# Designing a minibinder for a nucleoside 2-deoxyribosyltransferase-like protein

The target is a nucleoside 2-deoxyribosyltransferase-like protein from Paenibacillus.

Target sequence: MLSVIVLGFRMEDVVNIPEIAWAFPDTSASSSLSGREYALIVDKMVDQADVVLVNLQRTGFSCTEVVVMHQAFKQHKFILGVGVQASEPLIDSFVSKQVVELSSAIQHMQKHYMLISQS

Starting binder: QSRLFGFEDKADVLFEAISEYRKKYAKSGKDASASVGNFSVKRVKIVKGQPPQVLVVFKNDKGEPLLRLLFSEEQIKQLYKDVYEFLYLNQ

Predicted structure:
Amino acid sequence: MLSVIVLGFRMEDVVNIPEIAWAFPDTSASSSLSGREYALIVDKMVDQADVVLVNLQRTGFSCTEVVVMHQAFKQHKFILGVGVQASEPLIDSFVSKQVVELSSAIQHMQKHYMLISQS
Amino acid sequence: QSRLFGFEDKADVLFEAISEYRKKYAKSGKDASASVGNFSVKRVKIVKGQPPQVLVVFKNDKGEPLLRLLFSEEQIKQLYKDVYEFLYLNQ
Repeated sequence: MLSVIVLGFRMEDVVNIPEIAWAFPDTSASSSLSGREYALIVDKMVDQADVVLVNLQRTGFSCTEVVVMHQAFKQHKFILGVGVQASEPLIDSFVSKQVVELSSAIQHMQKHYMLISQS
Repeated sequence: QSRLFGFEDKADVLFEAISEYRKKYAKSGKDASASVGNFSVKRVKIVKGQPPQVLVVFKNDKGEPLLRLLFSEEQIKQLYKDVYEFLYLNQ
């Protein structure tokens, strides 16, 4: 089972793939009421993640999104960006691979992780 | 390693929430849901034309969602096993 953290896509945007568990951290500034306990949960969630899937086709990233990407980058996690990053050079620096559209990102994840399971 | 998605310190409450969900699913099937503590577990159909999934929501003390996890039925079974092993067999 692959753990994928999703930043900037909705649950409706992803497909049901039996080998992938999807995690959607709340990225709203108003929900930062979660405090220290949420931050510690998110920290462990990133530590256990296989992939961070990020929508690059937008402006502005929340503190939660930047923290998640930075932690994943520091831990050498695979960060898969969708779209063309135009506004944040530092975010672009965190991205391991960039693809044009979400369907290409899903195909990439299926190809890499589903093929490994054949052993 | 068992994968708890960051919920190691809340594994007992998560286990109870999944257990209650599974009991309700076994009895009534289609619209099973359970809430225990800061967790809710609900069978959902998010994408038209795809199999239903299981949504696990972690909430703050005001009931506001903080983290949503989306599982297949096979994955929720694996999570249930992993949480059980963490609580009772990982000693």

All structures and binding changes here are computed predictions rather than experimental observations.

## The binder's pairing strand and its surroundings

Q: Round 1 changes the starting binder's phenylalanine 71 to tyrosine, on the strand that pairs with the target, and leucine 89 to glutamate, in the C-terminal helix. What happens?

A: Predicted affinity falls sharply, so the start remains the working design. Tyr71 still meets target Ala21, and position 89 has no steady target contact either way, but binder Phe5 leaves target Met1 and Ala21. The added polarity may disturb local packing or the binder's fold.

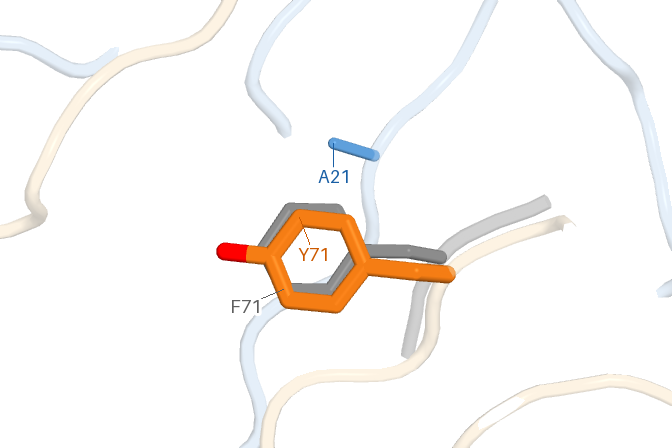
Phenylalanine 71 to tyrosine beside target Ala21, with the old side chain gray, the new one orange and the target blue. Each close-up shows one of several predicted models, with close polar atoms joined by dashes; only those that persist from model to model count as bonds in the text.

Q: What follows in round 2 from phenylalanine 7 to alanine, in the N-terminal loop, and leucine 69 to methionine, on the pairing strand?

A: The variant is predicted to bind more weakly. Met69 keeps the contact with target Ala23, but Ala7 loses target Ile41, probably giving up useful hydrophobic burial.

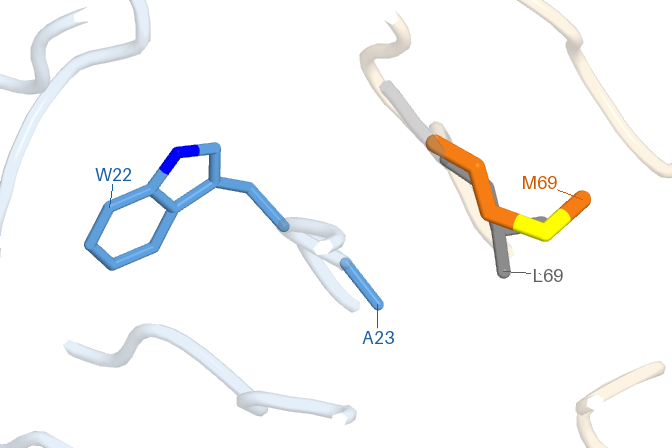
Leucine 69 to methionine near target Trp22 and Ala23.

Q: Round 3 combines lysine 10 to threonine, in the same loop, with leucine 69 to isoleucine. How does it fare?

A: These swaps are expected to reduce affinity. Lys10 lies against target Glu37 and Ile41 and forms a salt bridge with the glutamate; threonine does neither. Ile69 still touches target Ala23, making the lysine the likelier loss.

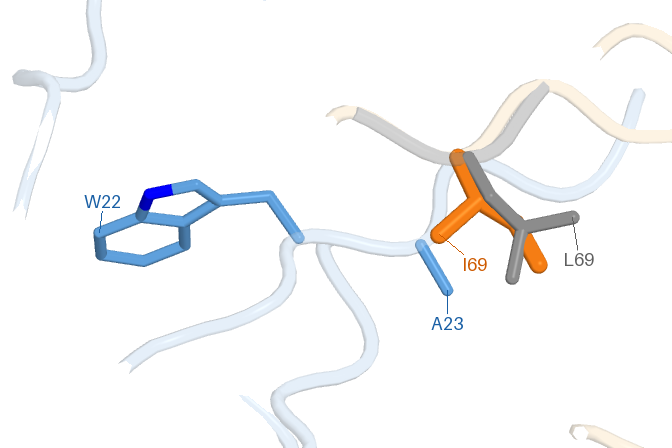
Leucine 69 to isoleucine near target Trp22 and Ala23.

Q: What about round 4, with the loop's glutamate 8 to threonine and the strand's leucine 67 to isoleucine?

A: Predicted binding is about the same, and neither swap is kept. Thr8 gives up a hydrogen bond to target Gln48, while Ile67 keeps target Met45 and trades Pro25 for Tyr38. The Glu8 bond looks dispensable, unless the swaps offset each other.

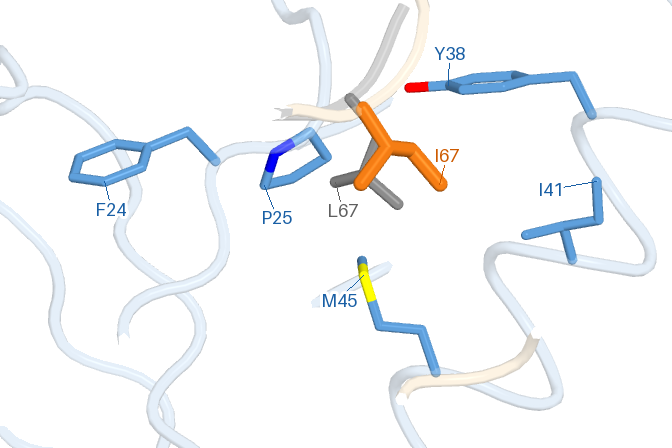
Leucine 67 to isoleucine among target Pro25, Tyr38 and Met45.

Q: Round 5 takes phenylalanine 7 to lysine and, on the strand, arginine 68 to histidine. What results?

A: By the model, binding is far less likely. No reliable pose emerges, so the new contacts are unknown. Phe7 normally covers target Ile41 and Arg68 lies along target Met11; a charge and a shorter side chain may suit those nonpolar surfaces poorly.

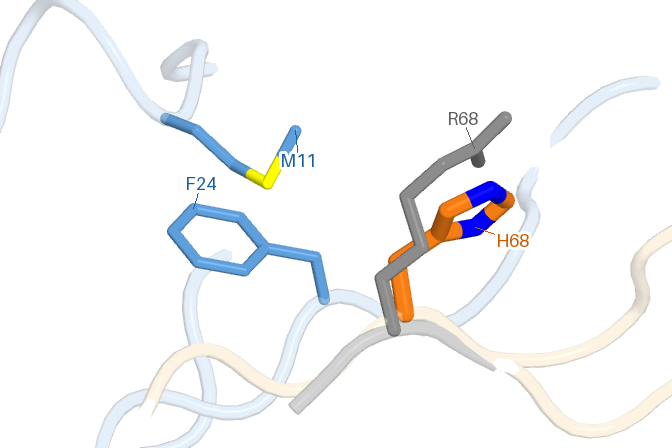
Arginine 68 to histidine, overlaid on the working design's pose, near target Met11 and Phe24.

Q: How does round 6 do with leucine 69 to alanine and, in the helix, glutamine 78 to threonine?

A: The pair is predicted to destabilize the complex. Ala69 still reaches target Ala23, and Thr78 loses only a glancing contact with target Met1. However, binder Phe5 shifts and Gly6 loses its bond to target Gln48, so Leu69's bulk may support the N-terminal loop.

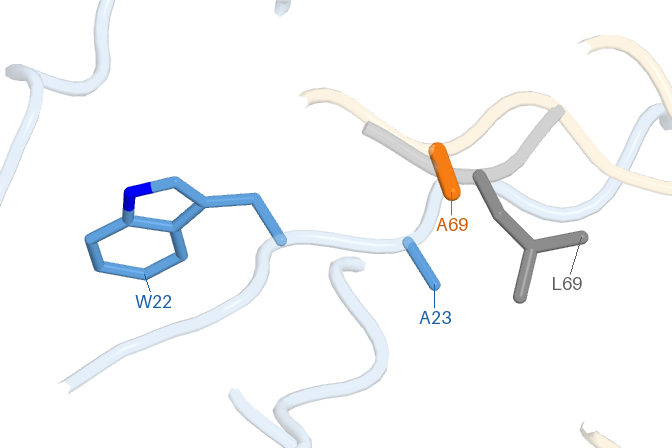
Leucine 69 to alanine near target Trp22 and Ala23.

Q: Round 7 alters the strand twice: arginine 68 to glutamate and leucine 70 to serine. What is the effect?

A: Much weaker binding is predicted. Backbone hydrogen bonds to target Phe24 and Trp22 survive, and both new residues touch target Met11, but serine loses leucine's contact with the two aromatic rings. Strand pairing alone seems insufficient, though the charge reversal may also matter.

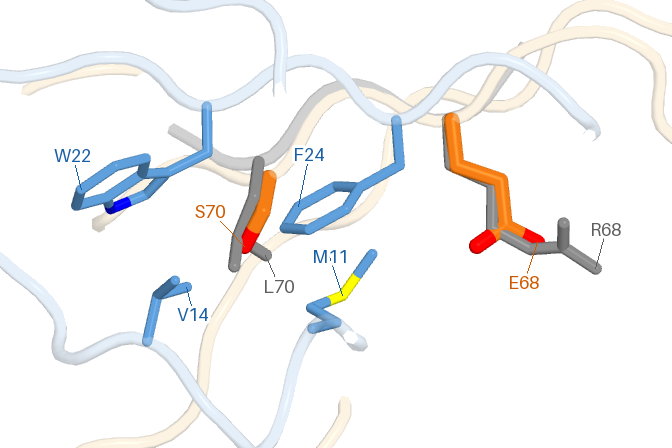
Leucine 70 to serine and arginine 68 to glutamate near target Met11, Trp22 and Phe24.

Q: And round 8, with the loop's arginine 3 to lysine and the strand's leucine 66 to isoleucine?

A: Modelled affinity is essentially unchanged, and the working design stays. Lys3 loses target Ser3 but keeps the salt bridge to target Asp50 and the bond to Met1's backbone. Ile66 reproduces leucine's contacts with target Asp26 and Tyr38, as their similar chemistry would suggest.

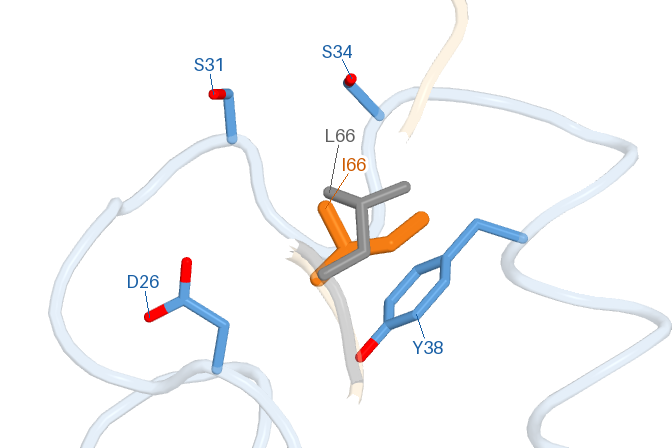
Leucine 66 to isoleucine near target Asp26 and Tyr38.

Q: Round 9 changes two loop residues, glycine 6 to leucine and lysine 62 to alanine. What happens?

A: Affinity is expected to drop greatly. Leu6 replaces a backbone bond to target Gln48 with packing against Lys44, Met45 and Gln48, while binder Arg3 loses its salt bridge and Phe5 its packing. Position 62 has no steady contact either way, so the added bulk probably displaces the N-terminal loop.

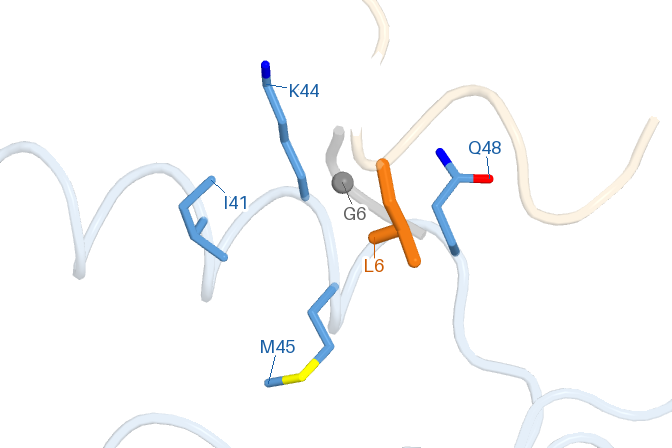
Glycine 6 to leucine among target Lys44, Met45 and Gln48.

Q: What comes of round 10, leucine 66 to aspartate and leucine 67 to phenylalanine?

A: The model finds binding far less likely and cannot place the binder confidently. The leucines normally touch target Tyr38, Pro25 and Met45. Aspartate may be repelled by target Asp26, and phenylalanine may be too large.

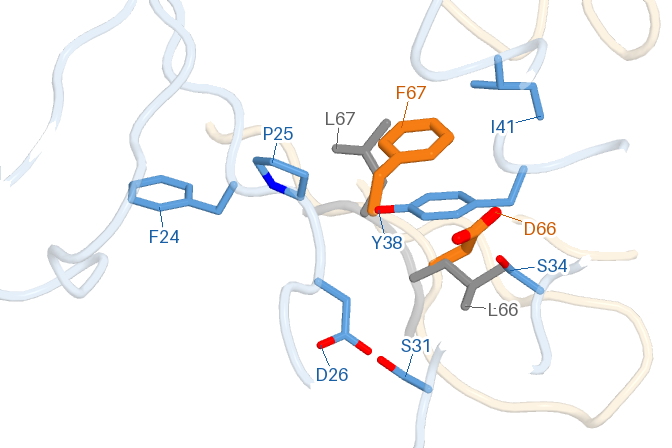
Leucine 66 to aspartate and leucine 67 to phenylalanine, overlaid on the working design's pose, near target Pro25, Asp26 and Tyr38.

## Around the target's Asn16 loop and N-terminus

Q: Round 11 pairs glutamate 8 to serine with glutamine 50 to arginine, both in loops. How does it fare?

A: The complex is predicted to be strongly destabilized. Gln50 rests against target Val15 and bonds to Asn16's backbone, whereas arginine only grazes Val15. Ser8 loses target Gln48, but round 4 tolerates that loss, which points toward position 50.

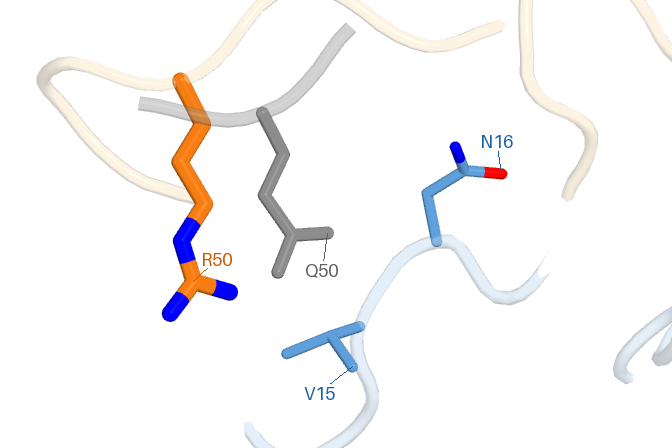
Glutamine 50 to arginine near target Val15 and Asn16.

Q: What follows in round 12 from arginine 3 to lysine and, on another strand, glutamine 53 to asparagine?

A: This variant is predicted to bind more tightly and becomes the working design. Asn53 hydrogen-bonds to target Asn16, which glutamine merely touches, and Lys3 retains target Asp50 and Met1. Binder Asn60 also gains bonds to target Ser31. Since round 8 includes Lys3 without benefit, Asn53 is the likelier contributor, though it is never tested alone.

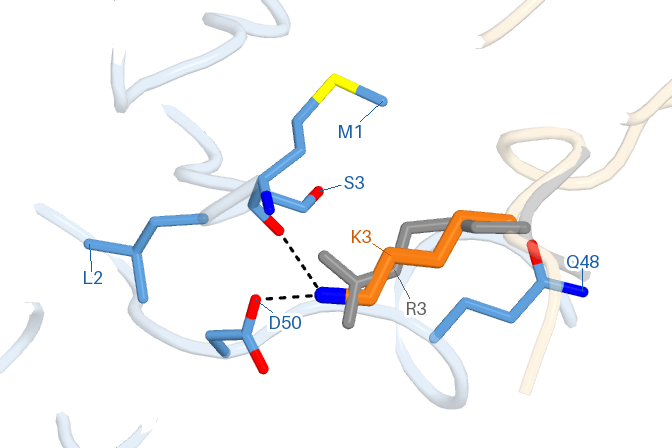
Arginine 3 to lysine near target Met1, Ser3 and Asp50.

Q: Round 13 adds aspartate 9 to asparagine in the loop and glutamine 75 to threonine in the helix. What results?

A: The swaps are expected to enhance affinity, and both carry forward. Asn9 gives up a salt bridge to target Lys44. Thr75 loses bonds to the backbone of target Pro18 and Ile20 but nestles against Met1, Glu19 and Ile20. Snug packing may outweigh those polar bonds, although neither swap is isolated.

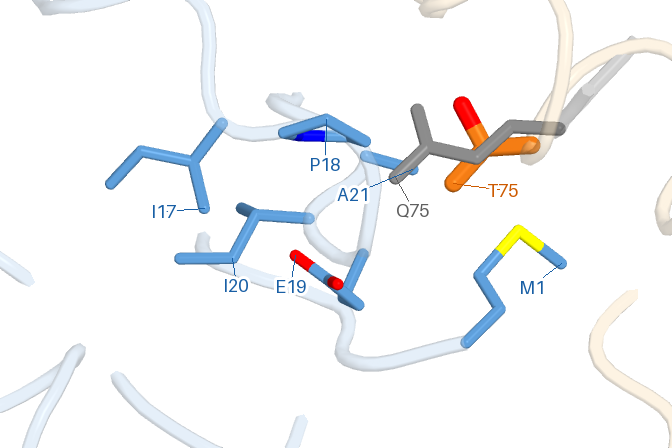
Glutamine 75 to threonine among target Met1, Glu19 and Ile20.

Q: What about round 14, lysine 3 to arginine and threonine 75 to glutamine?

A: Weaker binding is predicted, so Lys3 and Thr75 stay. Gln75 recovers its bonds to the target backbone, but Arg3 now has no lasting contact, and binder Phe71 loses target Met1. Either reversal could be responsible.

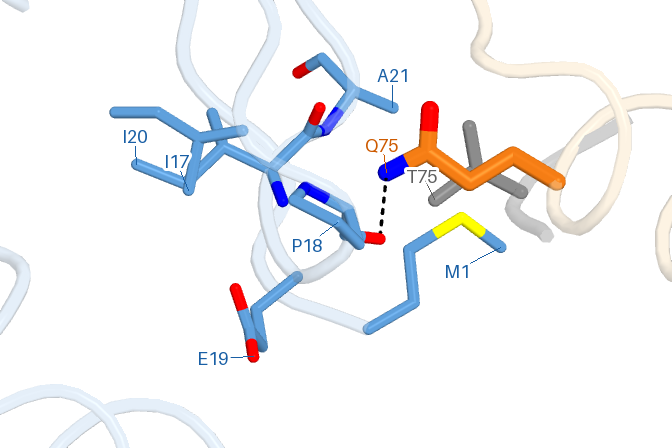
Threonine 75 to glutamine among target Met1, Pro18, Ile20 and Ala21.

## The flanks of the pairing strand

Q: Round 15 takes leucine 66 to glycine and, just past the strand, serine 72 to alanine. What is the effect?

A: Binding becomes far less likely, by the model, with no dependable pose. Glycine removes the side chain that meets target Leu33 and Tyr38 and may loosen the strand. Alanine lacks the hydroxyl that bonds to target Pro18's backbone.

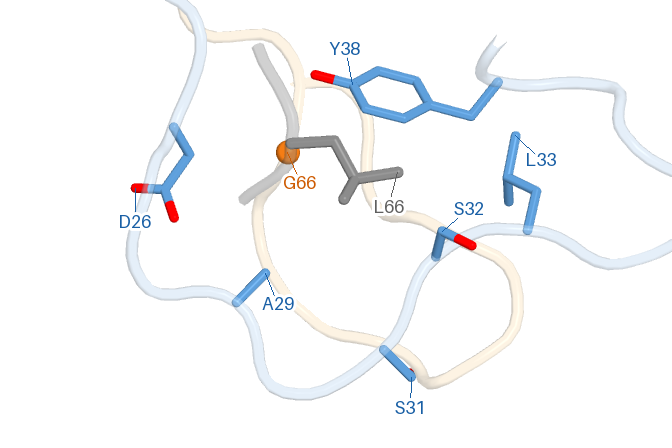
Leucine 66 to glycine, overlaid on the working design's pose, near target Asp26, Leu33 and Tyr38.

Q: How does round 16 do with glutamine 50 to threonine and the helix's glutamate 74 to methionine?

A: Expected affinity falls steeply, and the pose is uncertain. Met74 removes a negative charge near target Glu19, which might seem helpful, but threonine may be too short to bond to target Asn16's backbone. That would agree with round 11.

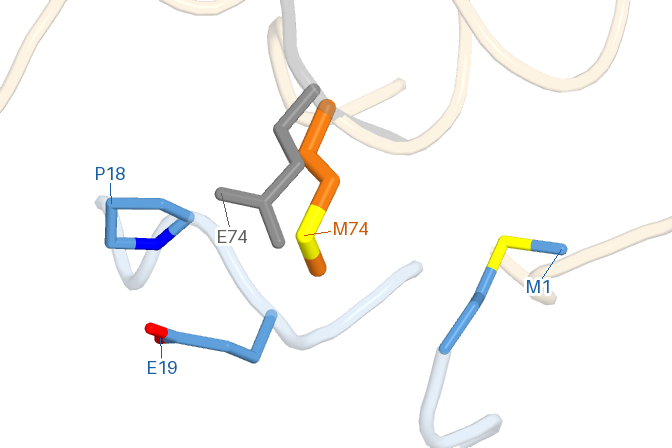
Glutamate 74 to methionine, overlaid on the working design's pose, near target Pro18 and Glu19.

Q: Round 17 changes glutamate 64 to isoleucine, in the loop before the strand, and leucine 79 to glutamate, in the helix. What happens?

A: The pair is predicted to destabilize the complex greatly. Ile64 loses packing against target Ala29 and Ser30 and the hydrogen bonds to Ser30. Leu79 only brushes target Met1, but a charge there may disturb the binder's own packing; binder Lys3 and Phe5 both lose that methionine.

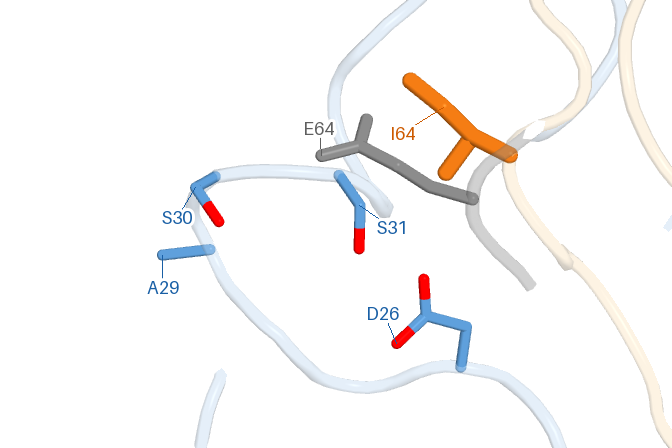
Glutamate 64 to isoleucine near target Ala29 and Ser30.

## The whole interface

The best design comes from round 13. It carries Lys3, Asn9, Asn53 and Thr75 and is predicted to bind far more tightly than the start.

Final binder: QSKLFGFENKADVLFEAISEYRKKYAKSGKDASASVGNFSVKRVKIVKGQPPNVLVVFKNDKGEPLLRLLFSEETIKQLYKDVYEFLYLNQ

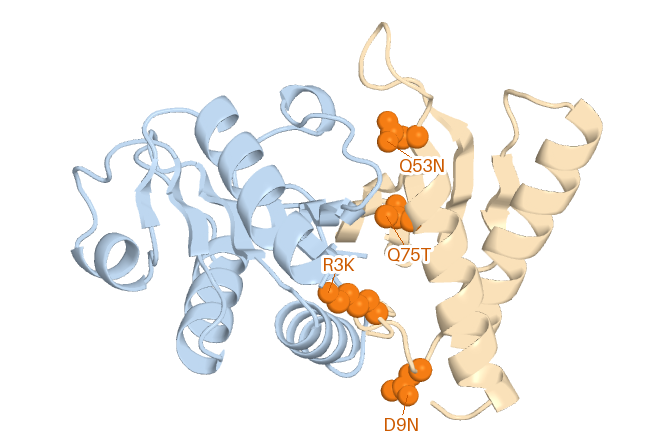
The final complex, with the target pale blue, the binder pale orange and the changed side chains as orange spheres.

Because all swaps come in pairs, preferences at single positions are inferences. The predictions favor a binder strand that pairs with target Trp22, Phe24 and Asp26, with leucine or isoleucine at 66 and 67, followed by Arg68, Leu69, Leu70 and Phe71. In the N-terminal loop, they favor positive charges at 3 and 10 for target Asp50 and Glu37, aromatic rings at 5 and 7, and glycine at 6.

Around the edges, they favor polar Gln50 and Asn53 for target Asn16, Glu64 for target Ser30, Ser72 for target Pro18, and compact Thr75 beside target Met1. They disfavor bulk at 6, the loss of hydrophobic side chains at 7, 66 and 70, and charges in place of the helix's Leu79 and Leu89.